# Side-chain replacements in a minibinder against a DUF3888 protein

The target was a DUF3888 domain-containing protein from Paenibacillaceae, or possibly one domain of it: MRKKVILSILVLVGLMLGQTPYSQAATNAPSKPIQDSKELQLQDMLVLLLLPDMTAKLAEVYAKELVAGPDLYPYMVDVTHIERVNGFRGFRFHITLHVYPTVGPHISVGEDLMTYEVSAEPSIKLIRLVHLKGPDRTNFPPNYLDLLR

The starting design was a 69-residue minibinder: SFKEDLKDFLKHFVEDFGDNKEEVEAALYDDSLSAEELKEKFAELYAEYLGGSPEEFYKFVAMYFRYYQ

Modelled complex:
């Protein structure tokens, strides 16, 4: 009995220490851009290049909830993950974007995670979308309810 | 300066206020307001005339400026 309890406690502590998410996320997450750095400029340019496809895909996602497709502003896009997936200097990348689509005067309608594969054909492909939330009619500004289905 | 960059950003929204845009412009060009006072005033105008919440206003301003030093 006592040996099993001690072993279980040690395993739990080891798992919690080995799974400190802040340390792992900070190690594996892309660095935040510094104001007006090359990194921010390149990130913003990449977002602008993806923006037409993101907007078209979000129109499909929100088709059952919105009368017309939502707007997506480049500053309402957060790059949360960038990964090169095919070896040293391979030209296949996965980029994940957390997006905050809006209608009207920046009224939030939801949140989505969008993962693109960018590759050397060249090609831009949405490979994953997680719809995190849609519009909440019960808490939506009354002036804009006619924008919801 | 942050105040000038904030003004430049907020100018993009003036036309959204339609018939109320003169009041919005008066706030935007009132040099006596600090940047914080300007944000508070715009949050009030946004809620009053555009029907969003002040929290939505602060959210999209914060998203725009999240890398500002």
């Amino acid at each position: 009995m006592r040996k099993k309890v001690i072993l279980s406690i040690l395993v739990l502590v080891g798992l919690m220490l080995g799974q400190t998410p802040y340390s792992q996320a900070a190690t594996n997450a892309p660095s935040k851009p510094i104001q007006d750095s090359k990194e921010l400029q390149l990130q913003d340019m990449l977002v602008l290049l993806l923006l037409p496809d993101m907007t078209a895909k979000l129109a499909e996602v929100y088709a059952k909830e919105l009368v017309a497709g939502p707007d997506l502003y480049p500053y309402m896009v957060d790059v949360t993950h960038i990964e090169r997936v095919n070896g040293f200097r391979g030209f296949r990348f996965h980029i994940t974007l957390h997006v905050y689509p809006t209608v009207g005067p920046h009224i939030s309608v939801g949140e989505d995670l969008m993962t693109y594969e960018v590759s050397a054909e060249p090609s831009i492909k949405l490979i994953r979308l997680v719809h995190l939330k849609g519009p909440d009619r019960t808490n939506f500004p009354p002036n804009y309810l006619d924008l919801l289905r | 300066s942050f105040k000038e960059d904030l003004k430049d950003f907020l100018k993009h929204f003036v036309e959204d206020f339609g018939d109320n845009k003169e009041e919005v412009e008066a706030a935007l060009y009132d040099d006596s307001l600090s940047a914080e006072e300007l944000k508070e005033k715009f949050a009030e105008l946004y809620a009053e005339y555009l029907g969003g919440s002040p929290e939505e206003f602060y959210k999209f301003v914060a998203m725009y400026f999240r890398y500002y030093q």

The site was built mostly from target loops. Tyr75, Met76 and Tyr100 met the binder's fourth helix, while the loop carrying Pro105 and His106 met its first, third and fourth helices. The binder's C-terminal tail reached a target strand at Val77 and Asp78, and lay against Pro33, Gln35 and Leu40.

All structures and binding effects described here were computed rather than measured. Each candidate was made from, and compared with, the working design, meaning the best one up to that point.

## F13D/E56Q

The binder's Phe13, in the first helix, rested against target His106, while Glu56, in the fourth, only grazed target His106 and Ser108. With F13D/E56Q swapped in, the candidate ended up a far weaker predicted binder and was dropped.

Asp13 stayed against the histidine and hydrogen-bonded to it, and Gln56 just brushed target Ser108. The binder shifted, however, losing the hydrogen bond from its Tyr46 to the target's Pro105 backbone and the contact of its Tyr68 with target Gln35. A carboxylate may have been a poor substitute for the ring, though neither replacement was tested alone.

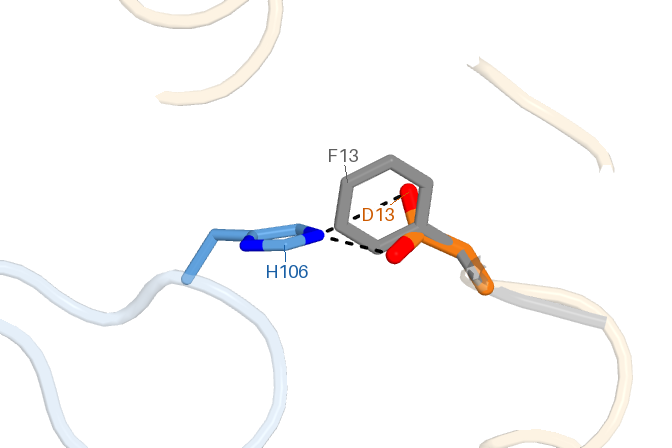
F13D beside target His106, with the old binder laid onto the new pose, the old side chain in gray, the new in orange and the target in blue. The close-ups each come from a single predicted structure, whose polar contacts are dashed; some don't hold up in repeat predictions, and the text doesn't count them.

## Y46H/Q69I

In the binder's third helix, Tyr46 lay on target Pro105 and hydrogen-bonded to its backbone. The binder's last residue, Gln69, touched target Gln35 and bonded to it through its own backbone. When it came to Y46H/Q69I, predicted binding got worse.

The binder took a different pose, with His46 and Ile69 hardly reaching the former partners. The shorter ring, the nonpolar terminus or both could have loosened the fit.

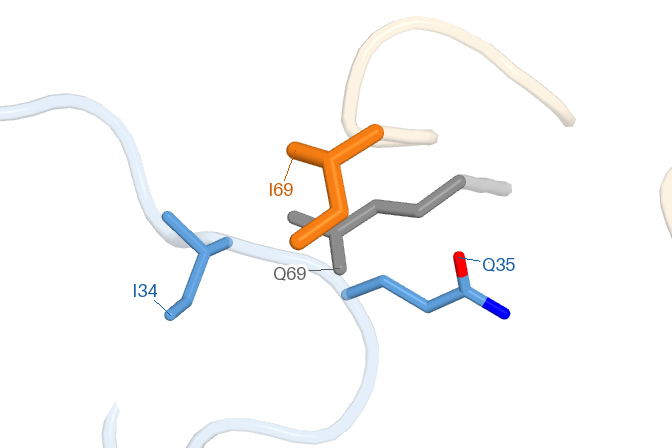
Q69I with target Ile34 and Gln35.

## F60Y

Phe60, in the binder's fourth helix, sat against target Met76 and His106. With F60Y, predicted binding ranked far below that of the working design.

No reliable pose emerged. Since only a hydroxyl had been added, the likely explanation was a lack of room, or of a polar partner, at the tip of the ring.

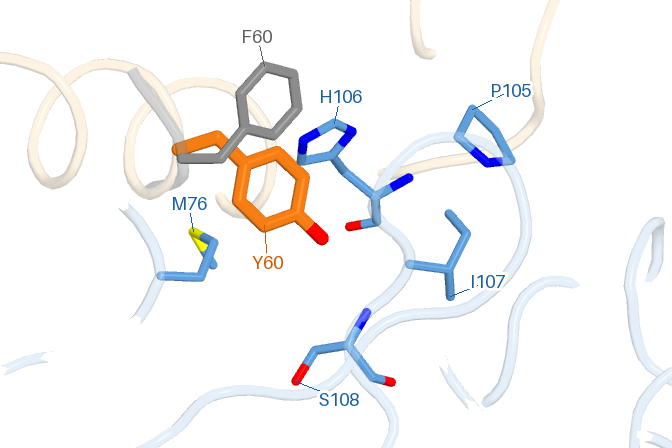
F60Y laid onto the earlier pose, among target Met76, Pro105, His106, Ile107 and Ser108.

## R66P/Y67E

In the binder's tail, Arg66 hydrogen-bonded to the target backbone at Tyr75 and Val77 and formed a salt bridge with Asp78. Its neighbor Tyr67 lay against target Pro33 and Leu40 and paired backbones with Gln35. Once edited by R66P/Y67E, the binder was expected to bind far less strongly.

It could not be placed with confidence. Proline cannot supply arginine's charge or hydrogen bonds, and glutamate suits a nonpolar patch poorly, so either replacement might have released the tail.

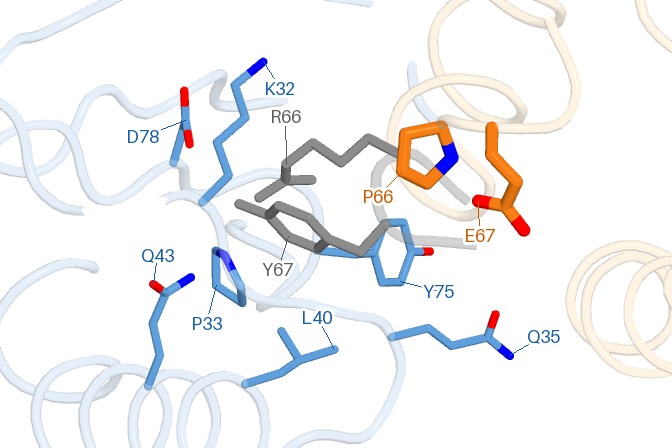
R66P/Y67E laid onto the earlier pose, near target Pro33, Gln35, Leu40, Tyr75 and Asp78.

## Y68R

The binder's next tail residue, Tyr68, leaned on target Gln35. Against the working design, Y68R lost heavily on predicted binding.

The pose became uncertain, leaving no new contacts to read. The ring may have helped organize the tail in a way that a flexible, charged chain could not.

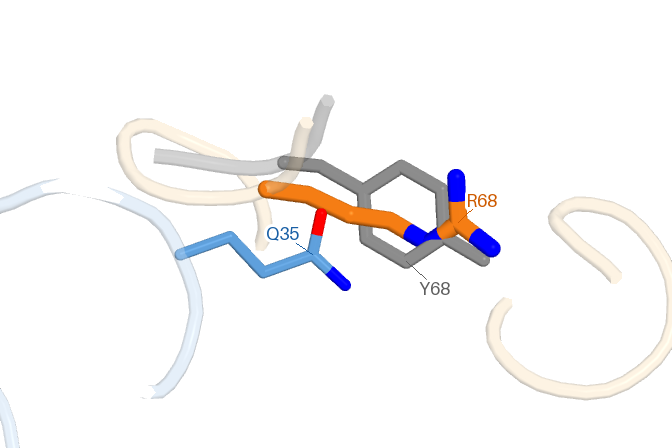
Y68R laid onto the earlier pose, beside target Gln35.

## F13L/M63V

Binder Phe13 touched target His106, and Met63, in the fourth helix, nestled against target Met76 and Tyr100. Swapping in F13L/M63V left a much weaker binder in the prediction.

There was no trustworthy pose. Both new side chains were hydrophobic but smaller, which suggested that shape or reach mattered at one or both positions.

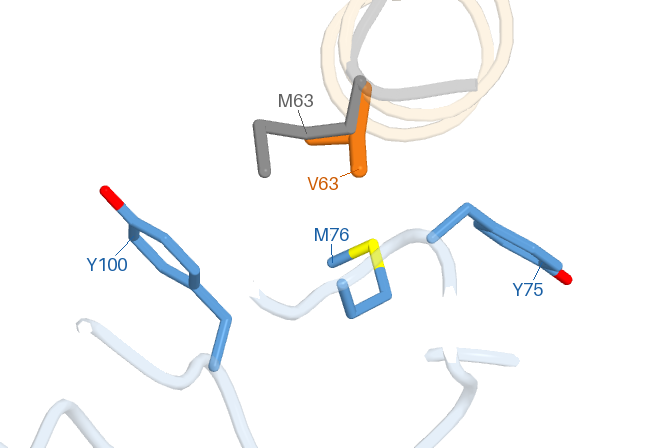
M63V laid onto the earlier pose, with target Tyr75, Met76 and Tyr100.

## M63H/Y68A

This candidate replaced binder Met63, on target Met76 and Tyr100, together with binder Tyr68, on target Gln35. For M63H/Y68A, computed binding got much worse.

Again the binder found no well-defined position. Histidine is more rigid and polar than methionine, and alanine offers little surface, but their effects could not be separated here.

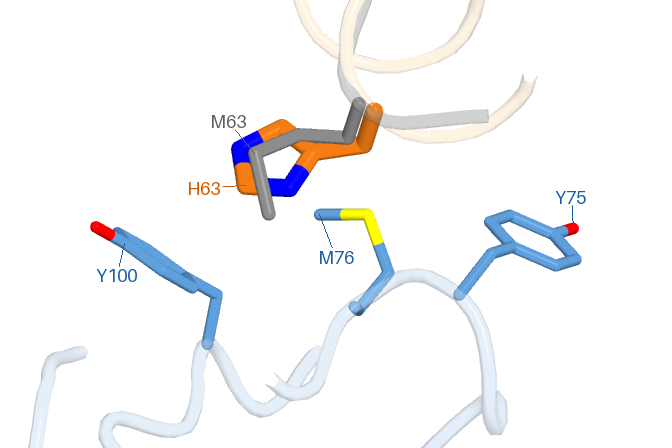
M63H laid onto the earlier pose, with target Tyr75, Met76 and Tyr100.

## L50M/Q69L

Leu50, in the binder's third helix, touched target Pro105, and its backbone hydrogen-bonded to target Tyr144. Binder Gln69 held target Gln35. With L50M/Q69L, the candidate ranked below the working design as a predicted binder.

Met50 preserved the leucine's contacts, but the pose shifted, Leu69 only skimmed Gln35, and binder Tyr68 came away from it too. That pointed toward the tail as the cause, without proving it.

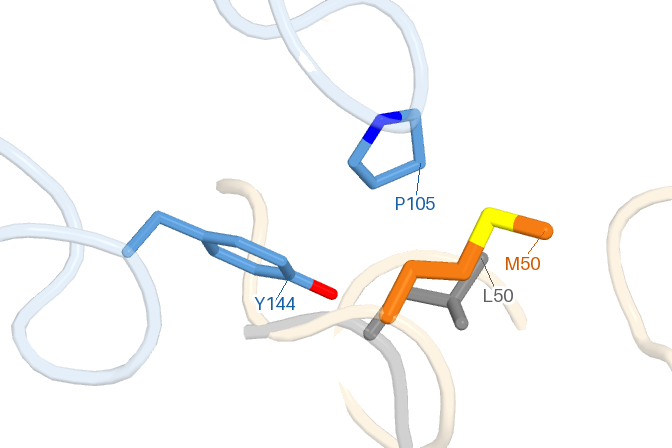
L50M with target Pro105 and Tyr144.

## F60N

Binder Phe60, the ring against target Met76 and His106, was here replaced by a small amide. Edited by F60N, the binder was predicted to bind more strongly, and this candidate became the working design.

In a shifted pose, Asn60 lay against target Tyr75 and His106, hydrogen-bonding to the tyrosine and to the histidine's backbone. A compact polar side chain apparently satisfied groups that phenylalanine could not, without needing tyrosine's space.

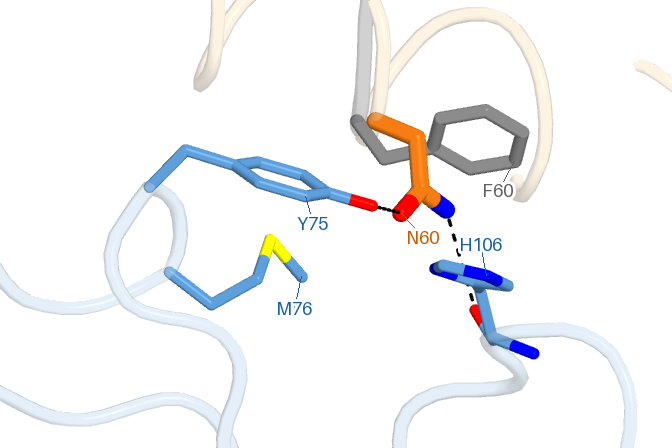
F60N among target Tyr75, Met76 and His106.

## Q69N

In the new working design, binder Gln69 still rested on target Gln35. Against that design, Q69N roughly tied on predicted binding and was not kept.

Asn69 made only glancing contact with target Lys32 and Pro33. The terminal side chain's contact with Gln35 therefore seemed to contribute little.

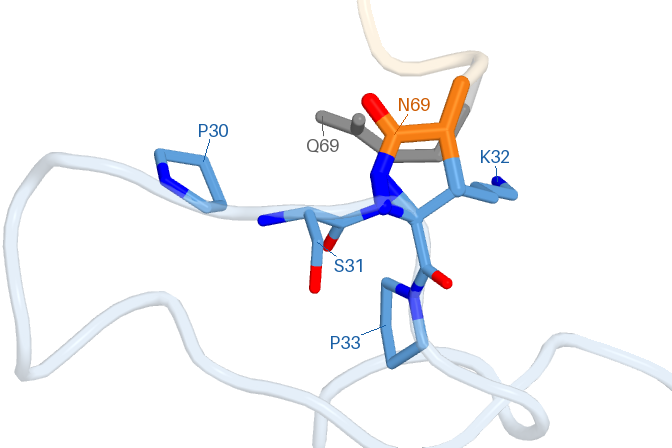
Q69N near target Pro30, Ser31, Lys32 and Pro33, with the old binder laid onto the new pose.

## Y68A

Binder Tyr68 had no persistent target contact in the working design. With Y68A swapped in, the candidate ended up a weaker predicted binder.

Ala68 had no lasting contact either, but binder Arg66 stopped packing against target Asp78. The tyrosine may have acted indirectly by shaping the tail, since its own contacts did not explain the loss.

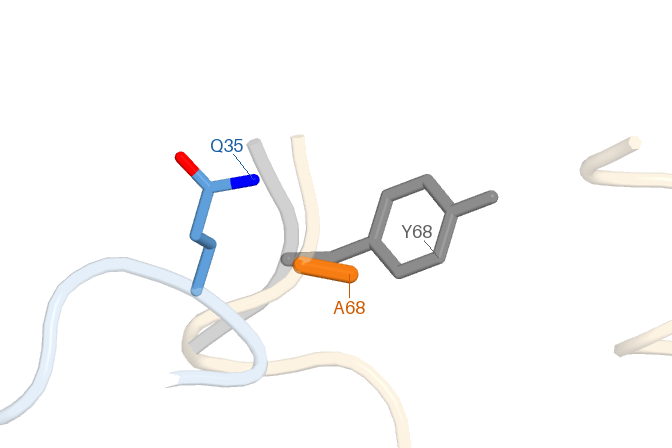
Y68A with target Gln35.

## Y67L/Q69T

Binder Tyr67 now lay on target Leu40 and hydrogen-bonded to Gln43 and Asp78, while binder Gln69 touched target Gln35. When it came to Y67L/Q69T, modelled binding got worse.

Neither new residue held on to the target. The pose shifted, and binder Arg66 moved onto target Leu40, giving up its bonds to the Tyr75 and Val77 backbone and its packing on Asp78. Given the tolerance for Q69N, losing the tyrosine was the likelier cause, though it was not isolated.

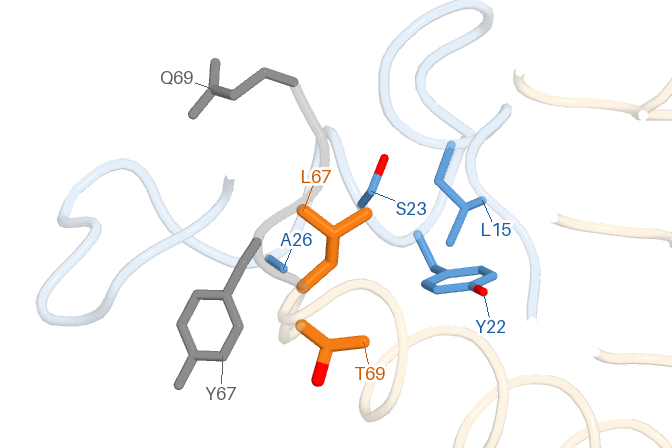
Y67L/Q69T with target Leu15, Tyr22, Ser23 and Ala26, the old binder laid onto the new pose.

## L50I

Binder Leu50 still touched target Pro105 and bonded through its backbone to target Tyr144. With L50I, the candidate ranked alongside the working design in predicted binding, and leucine stayed.

Ile50 contacted target Pro105, Ile107 and Tyr144 without that bond, and binder Asp16 gained a hydrogen bond to target His106. Meanwhile binder Tyr46 lost its packing on Pro105, and binder Glu56 and Asn60 lost bonds to the target backbone. The gains and losses seemed to cancel.

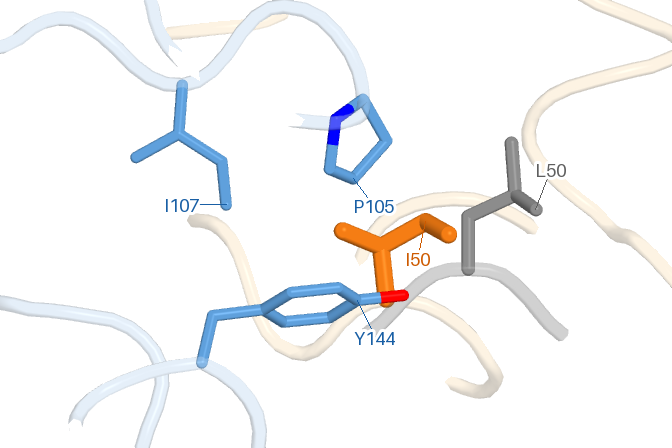
L50I with target Pro105, Ile107 and Tyr144.

## F13Y/K59I

Binder Phe13 sat on target His106, while Lys59, in the fourth helix, lay along target Tyr100 and hydrogen-bonded to Ser108. Carrying F13Y/K59I, the binder was expected to bind far less strongly.

Tyr13 still met the histidine, but Ile59 found no stable partner. As the pose shifted, binder Asn60 left target Tyr75 for Met76. Losing the lysine's reach and polar tip was a plausible cause, although the new hydroxyl could also have contributed.

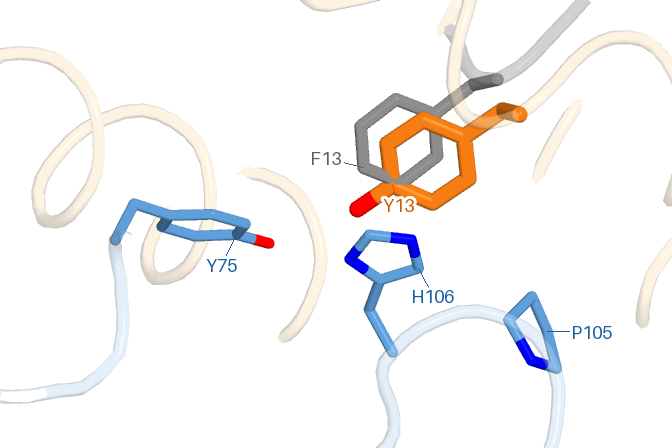
F13Y with target Tyr75, Pro105 and His106.

## D16Y

Asp16, in the binder's first helix, only brushed target Pro105 and His106. Against the working design, D16Y came out about even on predicted binding and was not carried forward.

Tyr16 covered target Gly104 and Pro105 and hydrogen-bonded to the glycine's backbone. Binder Phe13 also gained contact with Pro105, and binder Met63 with target Tyr75. However, binder Asn60 traded its hold on Tyr75 and its packing on His106 for contact with target Met76, which may have offset the gains.

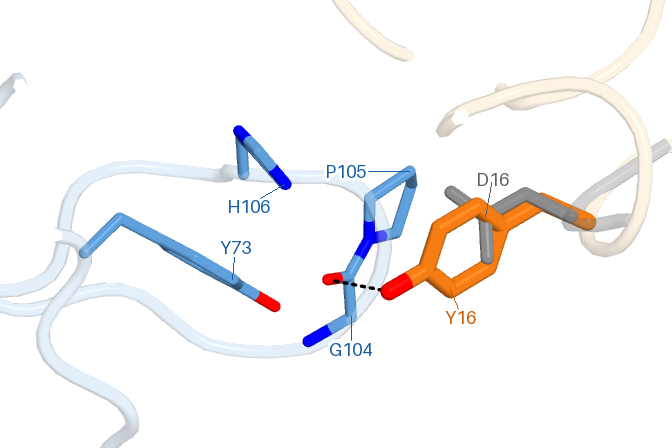
D16Y near target Tyr73, Gly104, Pro105 and His106, with the old binder laid onto the new pose.

## N60Y/M63W

Binder Asn60 bridged target Tyr75 and His106, and one helical turn away Met63 touched target Met76 and Tyr100. Swapping in N60Y/M63W gave a far weaker predicted binder.

No dependable pose remained, perhaps because the bulky rings crowded the center of the interface. Tyrosine at position 60 had already been damaging alone, so little could be concluded about the tryptophan.

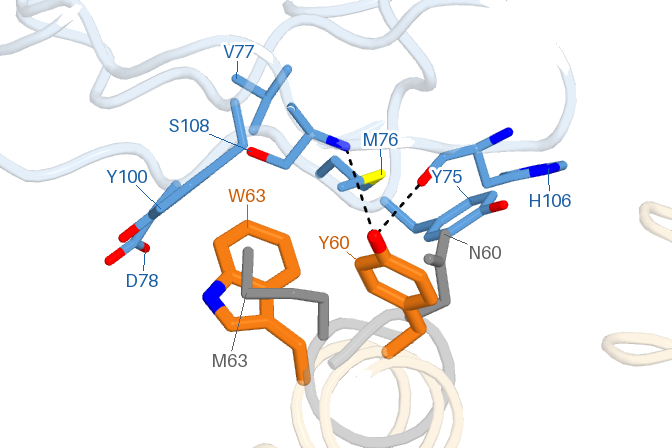
N60Y/M63W among target Tyr75, Met76, Tyr100, His106 and Ser108.

## F13K

This time binder Phe13, the ring on target His106, was replaced on its own. With F13K, computed binding to the target got far worse.

Lys13 hydrogen-bonded to the histidine but did not pack against it, and binder Arg66 lost its packing on target Asp78. As the aspartate had hinted, a hydrogen bond here seemed unable to stand in for a flat, nonpolar face.

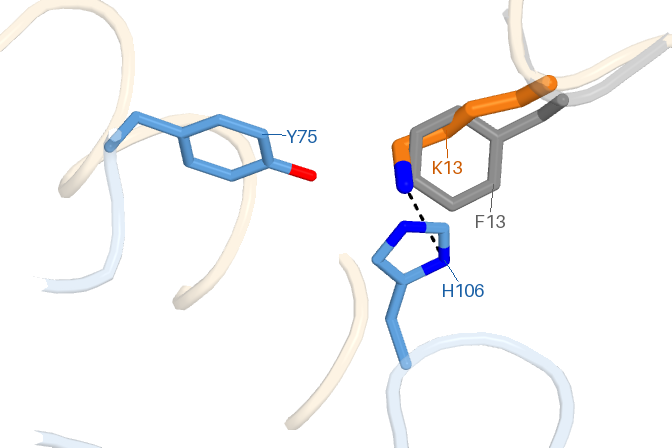
F13K with target Tyr75 and His106.

## H12M/G52A

His12, in the binder's first helix, made no consistent target contact. Gly52, in the loop before the fourth helix, just skirted target Ile107, Pro141 and Tyr144. With H12M/G52A, the candidate ranked above the working design in predicted binding and took its place.

Met12 reached target Tyr73, Tyr75 and His106, Ala52 settled on target Ile107, and binder Glu56 gained a hydrogen bond to target Ser108. Both replacements added nonpolar contact where there had been little, which probably helped, but neither could be credited alone.

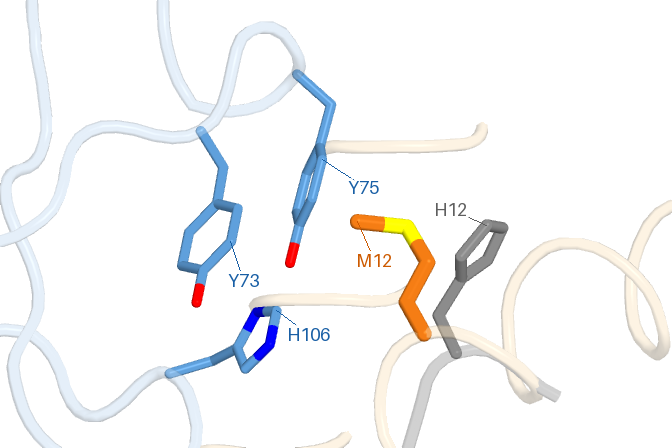
H12M with target Tyr73, Tyr75 and His106.

## N60K

Binder Asn60 still lay against target Tyr75, hydrogen-bonding to it and to the His106 backbone. Edited by N60K, the binder was predicted to bind less strongly, so asparagine stayed.

Lys60 touched target Tyr75, Met76 and His106 and kept the backbone bond, but bonded to target Ser108 instead of Tyr75. Binder Met63 gained contact with Tyr75, while binder Lys59 lost its bond to Ser108 and binder Glu56 came off target Ile107. The longer, charged side chain may have competed with its own neighbors.

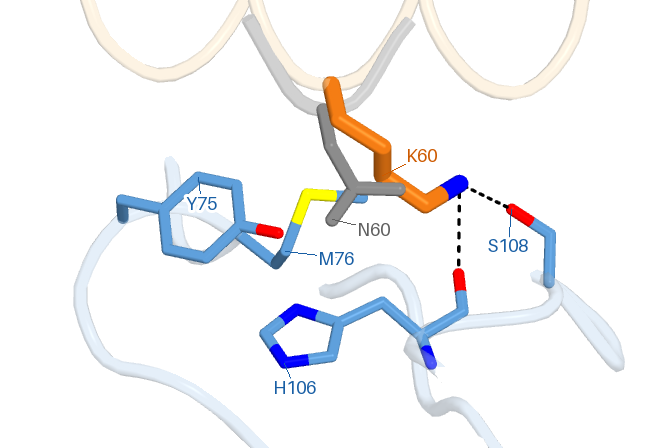
N60K among target Tyr75, Met76, His106 and Ser108.

## The final design and what the target favored

The best design carried H12M/G52A/F60N and was predicted, with a confidently modelled interface, to bind far better than the start: SFKEDLKDFLKMFVEDFGDNKEEVEAALYDDSLSAEELKEKFAELYAEYLGASPEEFYKNVAMYFRYYQ

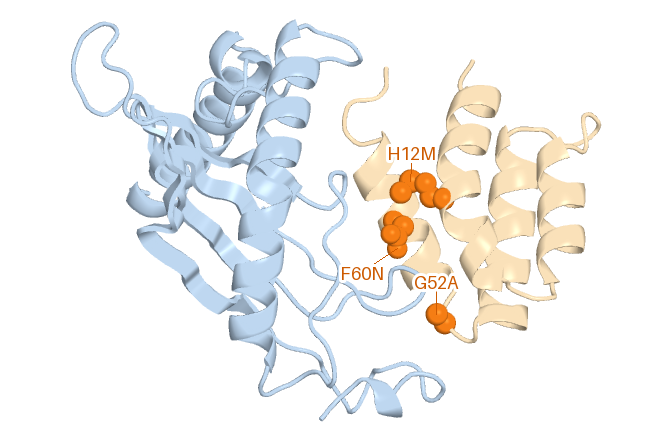
The final complex, with the target in pale blue, the binder in pale orange and the H12M/G52A/F60N side chains as orange spheres.

At the center of the interface, the predictions favored a compact polar residue at binder position 60, linking target Tyr75 to the His106 backbone. Asparagine did better there than phenylalanine or lysine, and tyrosine did very poorly. They also favored phenylalanine at position 13 against target His106. Met63, Lys59 and Tyr46 on the binder looked worth keeping for their reach, packing and, for the latter two, hydrogen bonds, although each was only replaced in a pair.

In the binder's tail, the predictions favored Arg66 against the target strand and Asp78, with Tyr67 on target Pro33 and Leu40, again on the evidence of paired replacements. Tyr68 mattered even when it had no regular partner. Position 69 tolerated asparagine, much as position 50 in the third helix tolerated isoleucine.

Overall, the predictions favored adding modest nonpolar side chains at underused positions, as with binder Met12 and Ala52 together, while preserving the central hydrogen bonds. They disfavored bulk at position 60, charge at position 13 and stripping the aromatic rings from the tail.